Design review of a minibinder against a Fur family transcriptional regulator

The surface under review belongs to a Fur family transcriptional regulator from Actinomycetota. It spans helices, neighbouring strands and connecting loops, and mixes charged, polar and hydrophobic side chains. The binder is an 85-residue miniprotein. Nothing here has been assayed: the structures and the effects on binding are all computed predictions.

Target sequence: MSTRRDAVRQTLSESSGFRSAQDLYADLRADGSKIGLTTVYRALQALSDSGEIDVLRNDDGEAVYRACGTESHHHHLVCRVCGTAVEIEGPTVESWAAETGAKHGFTDVTHTVEVFGTCPRCSS

Starting binder sequence: SSEPLRQLKRLLREGAEVNVYIEDDGIAIVVKKGREMMVFALNRETKEVLYVYVMEGNALVEVPVTEEEKRELKEELKKVIKENQ

The predicted pose of the binder on its target:
Amino acid sequence: MSTRRDAVRQTLSESSGFRSAQDLYADLRADGSKIGLTTVYRALQALSDSGEIDVLRNDDGEAVYRACGTESHHHHLVCRVCGTAVEIEGPTVESWAAETGAKHGFTDVTHTVEVFGTCPRCSS
Amino acid sequence: SSEPLRQLKRLLREGAEVNVYIEDDGIAIVVKKGREMMVFALNRETKEVLYVYVMEGNALVEVPVTEEEKRELKEELKKVIKENQ
């Protein structure tokens, strides 16, 4: 594992909520890192492939990332302004996806669901 | 899912947002419009294309490119760099 990949992982681990690659890059530069944006994208790809981070697409269509290497099946309620995230628990999305697939004869159904809003702090 | 060069040219014609980052370890060119996004990583000195990423689903995914595609992309991206300096 490269030192630059480790730096990206560590910086994500210190962040609260989901961050874009450009936000992460800015954080690394502010901490004195010389890592370039191309290296940040490559590290994020590697970390995503290994399951060490979560990725989702925000309302603007931008990929945002968070360090979360658990086996969690949680979905997130994400503030579109500051990126803070609340875990959403409940069985209904998985059941709904499976039932919908079965009704139409599909197998191996997967789903992606994220919920976006504006948190109380950002909406005041 | 067209070839990266065709997608790049289309996005540029459509007025995509372009950001160019020239850094010690390379050049990153980020092209965005709506839900579409491409990232090109280039060698800083030679401007050869190293990696191409395209937004697929919720993530930027590395797209394999042939050496010929890299040469074609390099020529188009050099124009992009000049226009964004």

The starting binder has no reliable predicted placement on the target. Each mutant is made from the working design, meaning the best design so far, and is compared with it. All mutations are in the binder.

On a quick pass, E23R is predicted to hurt binding. It reverses a charge on the binder's first strand, but neither version docks reliably, so no particular contact accounts for the loss. The starting sequence remains the working design.

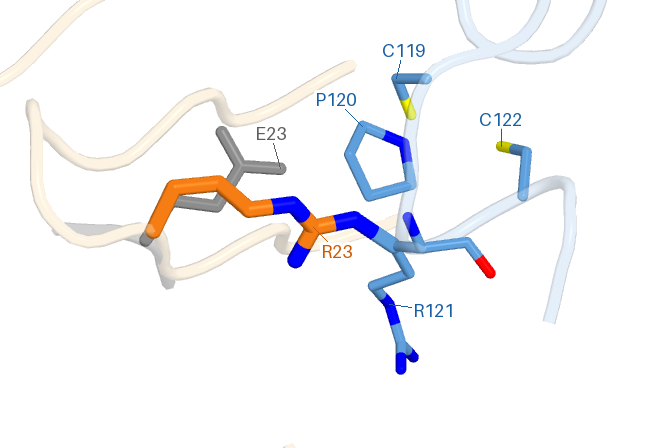
E23R near target Cys119, Pro120, Arg121 and Cys122, with the old binder laid onto the new pose, the old side chain in gray, the new one in orange and target residues in blue. These views use one predicted model apiece and draw its polar contacts as dashes; the discussion ignores those that don't recur across predictions.

K32N weakens predicted binding to the target. A long, positive side chain on the second strand becomes a short, neutral amide. The binder's placement is uncertain both before and after, which leaves the cause open, and Lys32 stays.

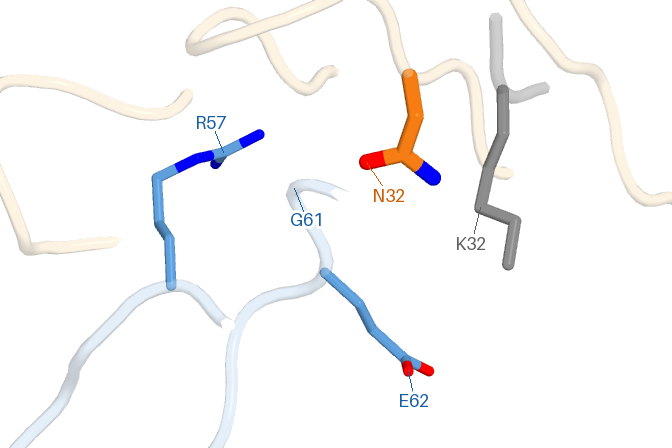
K32N with target Arg57, Gly61 and Glu62.

N58S seems to leave predicted affinity about intact. Serine is a smaller polar residue for this binder loop, and the binder still finds no definite position on the target. The mutation is not kept.

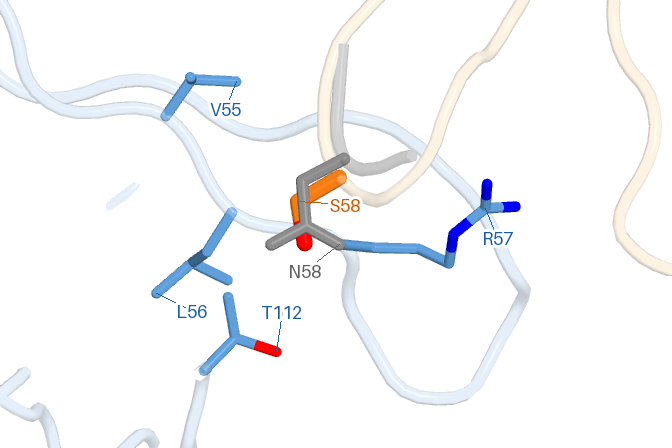
N58S with target Val55, Leu56, Arg57 and Thr112.

Within the binder, the K33R change does not appreciably alter computed affinity. It preserves the positive charge at this second-strand position, and docking remains unresolved. The working design is unchanged.

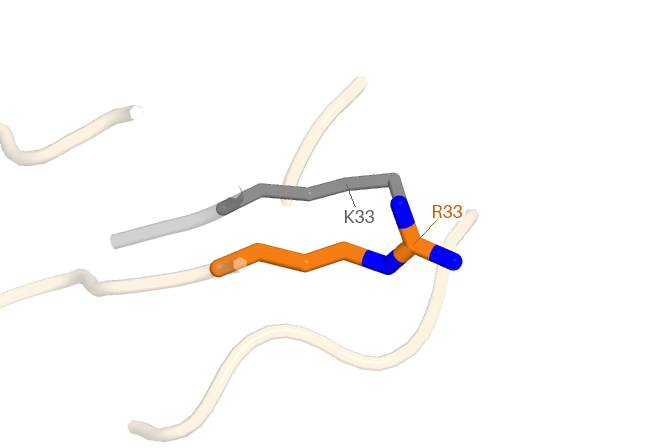
K33R, with no target residue close enough to draw.

Following M37F, the complex is predicted to be more stable. The binder now takes up a well-defined position, with Phe37 on its third strand lying against target Glu62. A rigid ring may offer a better packing surface than flexible methionine, although that contact need not be the whole explanation. M37F enters the working design.

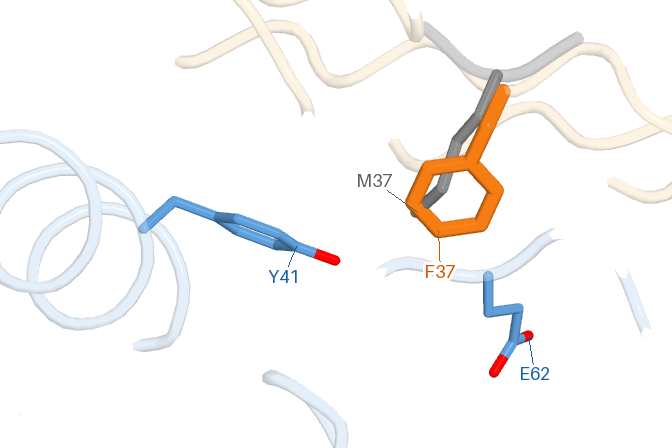
M37F with target Tyr41 and Glu62.

Should the binder carry L50E, its affinity is expected to rise. Neither leucine nor glutamate at this fourth-strand position keeps in contact with the target, so the effect appears indirect. Elsewhere, binder Leu60 gains packing against target Ala63, while binder Glu23 loses its salt bridge to target Arg29 and binder Ala59 eases away from target Val55. These shifts suggest a small change in seating but do not clearly explain the gain. L50E is carried forward with M37F.

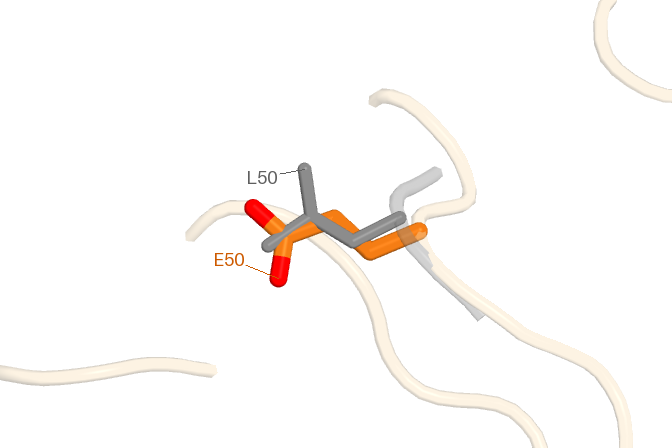
L50E, with no target residue near enough to show.

A first look at A59L points to a large loss of predicted binding. Ala59, on the binder's fifth strand, only grazes target Val55, yet with leucine there the binder no longer docks reliably. The larger side chain may not fit, since a light contact does not always mean spare room. Ala59 stays.

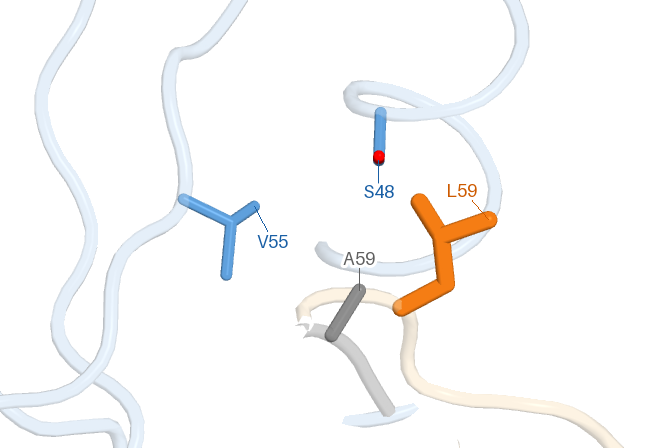
A59L with target Ser48 and Val55.

E23Y greatly weakens modelled binding. In the working design, binder Glu23 hydrogen bonds to target Tyr25 and the backbone of target Leu37, and rests against target Tyr25 and Gly36. With tyrosine, the binder loses its defined placement. A bulky, neutral ring probably cannot stand in for a carboxylate so close to the target backbone, and the mutant is set aside.

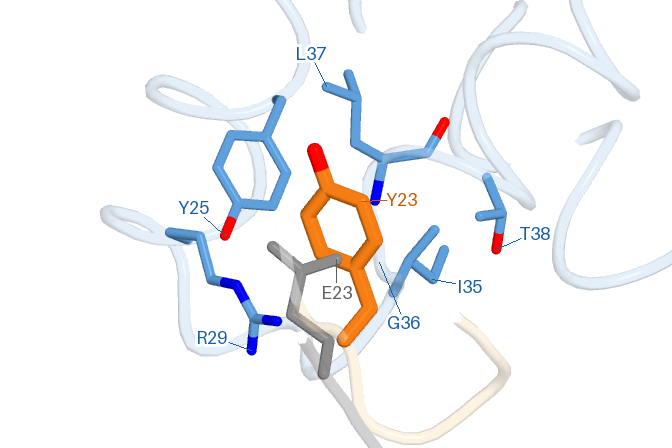
E23Y laid onto the earlier design's pose, with target Tyr25, Arg29, Gly36 and Leu37 among the residues drawn.

E23Q seems to diminish predicted affinity sharply. Glutamine has nearly the shape of glutamate, yet the docking that supports the bonds to target Tyr25 and Leu37 becomes uncertain. This suggests that the charged carboxylate matters, as it accepts hydrogen bonds more strongly than an amide does. The mutation is dropped.

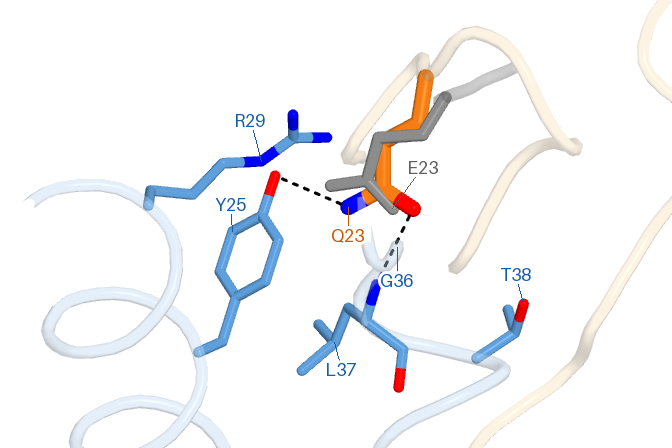
E23Q with target Tyr25, Arg29, Gly36, Leu37 and Thr38.

Within the binder, the E23D change greatly increases predicted affinity. Asp23 keeps the hydrogen bonds to target Tyr25 and the Leu37 backbone, along with the packing against Tyr25 and Gly36. In addition, binder Asp25 now meets target Gly36, and binder Val30 meets target Tyr41. The likely reading is that the same carboxylate on a shorter, less flexible side chain lets the surrounding binder surface sit closer. E23D joins M37F/L50E in the working design.

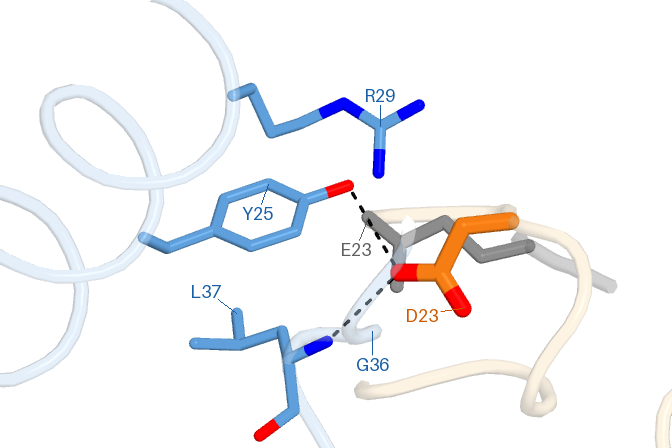
E23D with target Tyr25, Arg29, Gly36 and Leu37.

Following F37V, the modelled complex is about equally stable. Binder Phe37 lies against target Glu62, whereas valine merely brushes target Gly61. The ring's contact thus appears dispensable in this background. Both residues suit a strand well, which might be what they offer over methionine. Phe37 is retained.

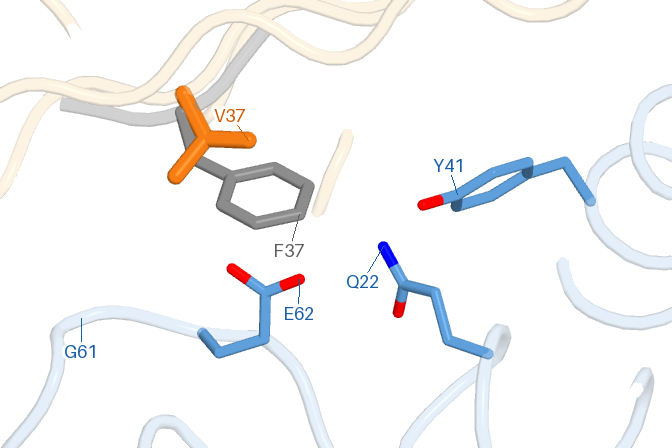
F37V with target Gln22, Tyr41, Gly61 and Glu62.

Should the binder carry D24E, its affinity is expected to hold roughly steady. Asp24, in a binder loop, has no lasting target contact, while the longer glutamate forms salt bridges with target Arg29 and Lys34 and leans on Lys34. Such pairs may only repay the cost of shedding water and ordering flexible side chains. The working design keeps Asp24.

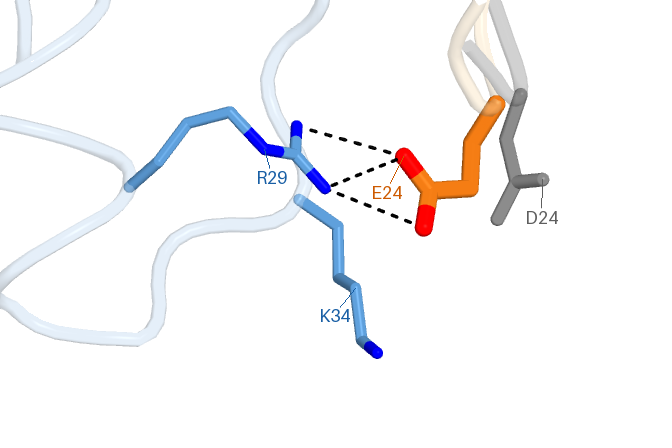
D24E with target Arg29 and Lys34.

On a quick pass, A41N is predicted to hurt binding badly. Ala41, on the binder's third strand, sits against target Thr38. Asparagine keeps that contact and adds a hydrogen bond to it, but binder Tyr21 parts from target Gln22, binder Val30 parts from target Tyr41, and binder Phe37 shifts from target Glu62 to Tyr41. The extra bulk seems to displace the sheet at a cost the new bond cannot cover. Ala41 stays.

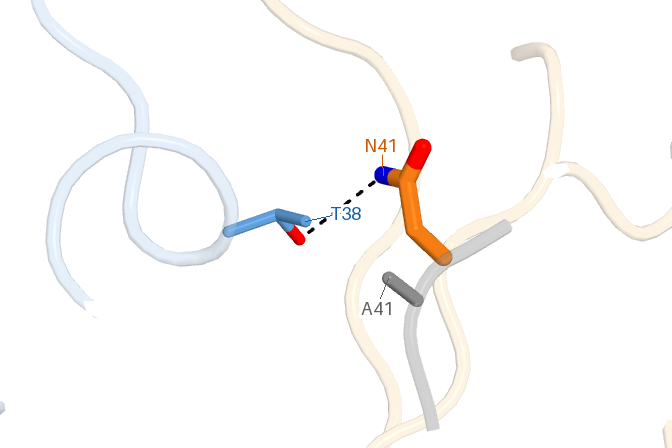
A41N with target Thr38.

D23L greatly weakens predicted binding to the target. A leucine side chain cannot form the hydrogen bonds that binder Asp23 makes to target Tyr25 and the Leu37 backbone, and the binder no longer settles in a clear position. Leucine branches much as aspartate does, so the loss again points to a need for the carboxylate itself. The working design keeps Asp23.

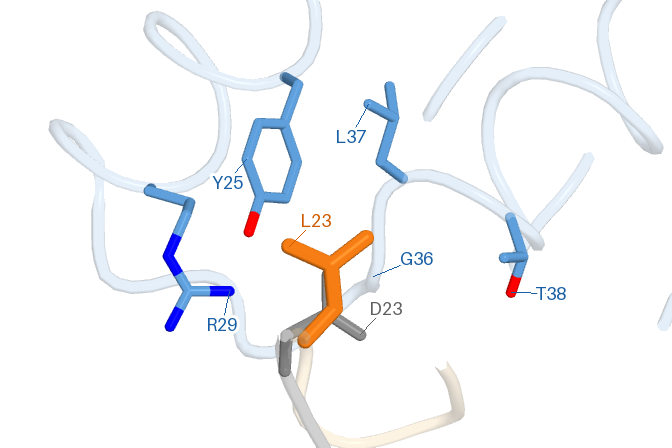
D23L laid onto the earlier design's pose, with target Tyr25, Arg29, Gly36, Leu37 and Thr38.

Y51N seems to diminish computed affinity. Tyr51, on the binder's fourth strand, hydrogen bonds to the backbone of target Thr38 and lies against Thr38 and Arg42. Asparagine offers only a hydrogen bond to Arg42. Binder Val30 also loses its packing with target Tyr41, and binder Lys32 its salt bridge to target Glu62. The tyrosine's reach and broad face probably steady the wider interface, and it is retained.

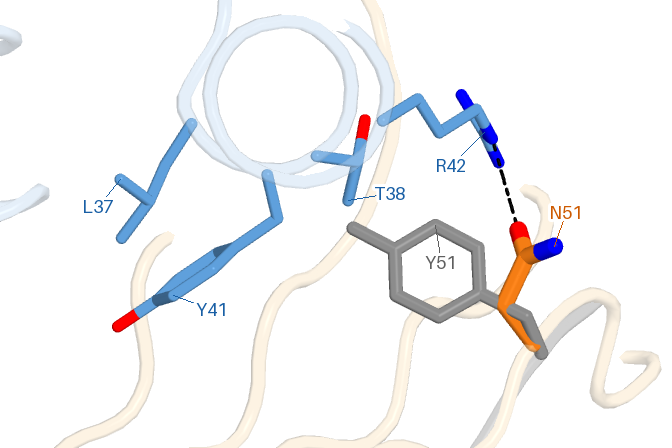
Y51N with target Leu37, Thr38, Tyr41 and Arg42.

Within the binder, the Y21F change does not noticeably alter predicted affinity. At this first-strand position, phenylalanine rests against target Gln22, Tyr25 and Leu37 just as tyrosine does. The ring appears to do the work, with little help from the hydroxyl. Tyr21 stays.

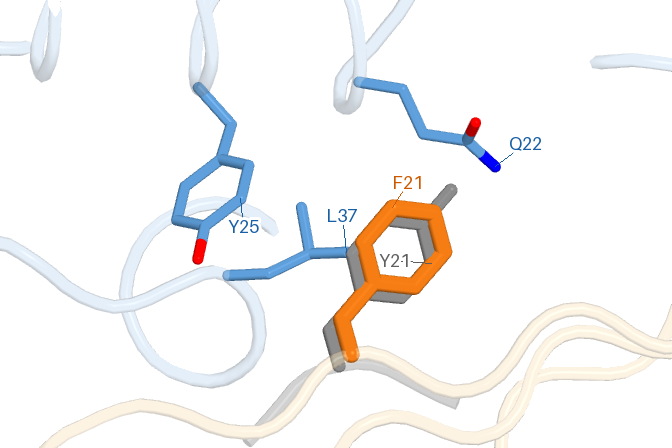
Y21F with target Gln22, Tyr25 and Leu37.

Following G57E, the complex is expected to be about as stable as before. This binder loop residue makes a backbone hydrogen bond to target Arg57 whether it is glycine or glutamate. The added carboxylate forms no salt bridge with that arginine, which may be why it brings no gain. The mutation is not adopted.

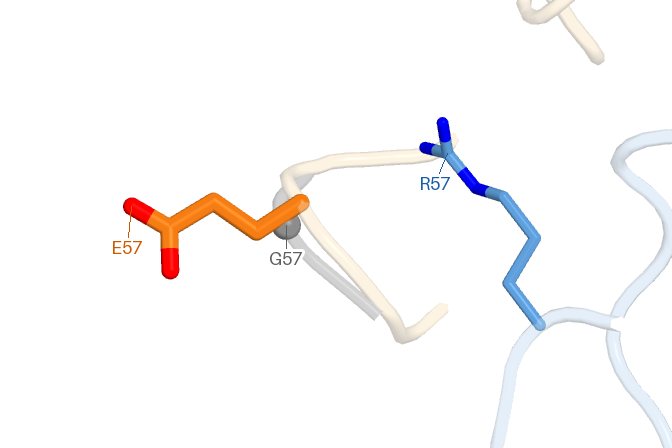
G57E with target Arg57.

Should the binder carry V61H, its modelled affinity will stay near the same level. Neither valine nor histidine at this fifth-strand position has a persistent contact with the target, so the interface probably feels little of the change in size and polarity. Val61 remains.

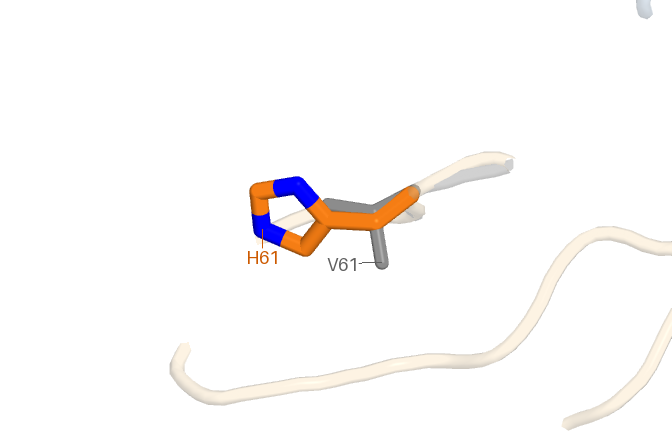
V61H, with no target residue within drawing range.

At first glance, K47L looks neutral for predicted binding. It trades a positive charge for a hydrophobic side chain in a binder loop, and neither residue consistently engages the target. There appears to be no contact to gain or lose, and Lys47 is kept.

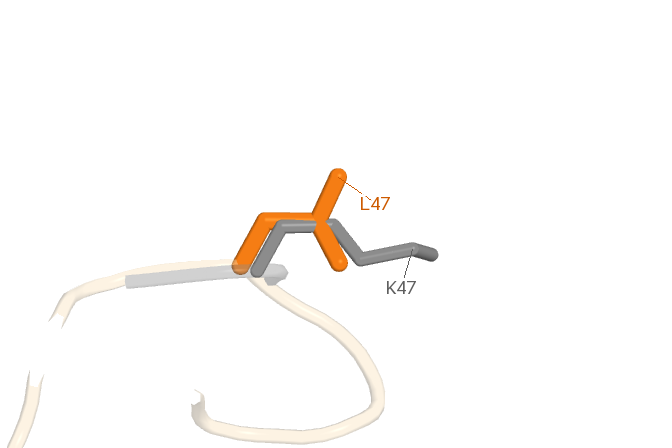
K47L, with no target residue close enough to appear.

The best design overall is E23D/M37F/L50E. It is predicted to bind far better than the starting sequence, and its interface is modelled with confidence.

Final binder sequence: SSEPLRQLKRLLREGAEVNVYIDDDGIAIVVKKGREFMVFALNRETKEVEYVYVMEGNALVEVPVTEEEKRELKEELKKVIKENQ

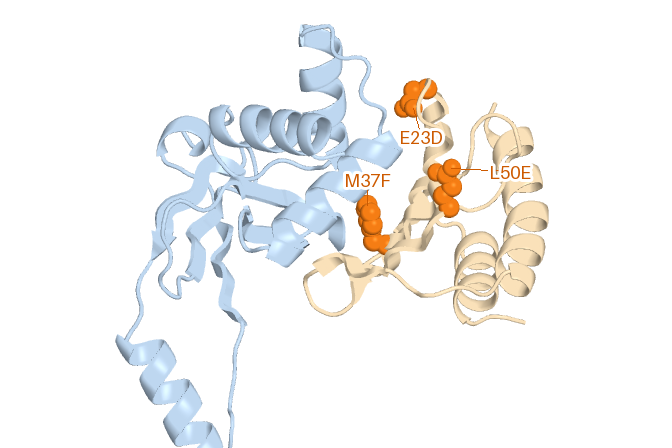
The whole final complex, with the target in pale blue, the binder in pale orange and the side chains of E23D/M37F/L50E as orange spheres.

For this target, the predictions favor a binder sheet anchored by a short acidic side chain at position 23, bonded to target Tyr25 and the Leu37 backbone. Aspartate does much better there than glutamate, while arginine, glutamine, tyrosine and leucine all lose ground. They also favor keeping two binder rings: tyrosine or phenylalanine at 21, against target Gln22, Tyr25 and Leu37, and tyrosine at 51, against target Thr38 and Arg42. Binder position 37 accepts phenylalanine or valine, and glutamate is preferred to leucine at 50 for reasons the contacts leave unclear.

In the rest of the modelled interface, binder Val30, Val39, Tyr53 and Leu60 gather around target Tyr41. Binder Asp25 and Lys32 form salt bridges with target Arg4 and Glu62 respectively, and binder Arg35, Met55, Gly57 and Asn58 meet target Arg57. Most of these positions have not been varied, so their individual worth is unknown.

The predictions argue against enlarging the binder alanines at 41 and 59, which face target Thr38 and Val55, and against giving up the carboxylate at 23. They also give no automatic reward for extra polar contacts: new salt bridges at 24 change little, and a new hydrogen bond at 41 comes with a large loss. What they favor is a closely seated sheet, with small side chains where space seems tight and aspartate at position 23.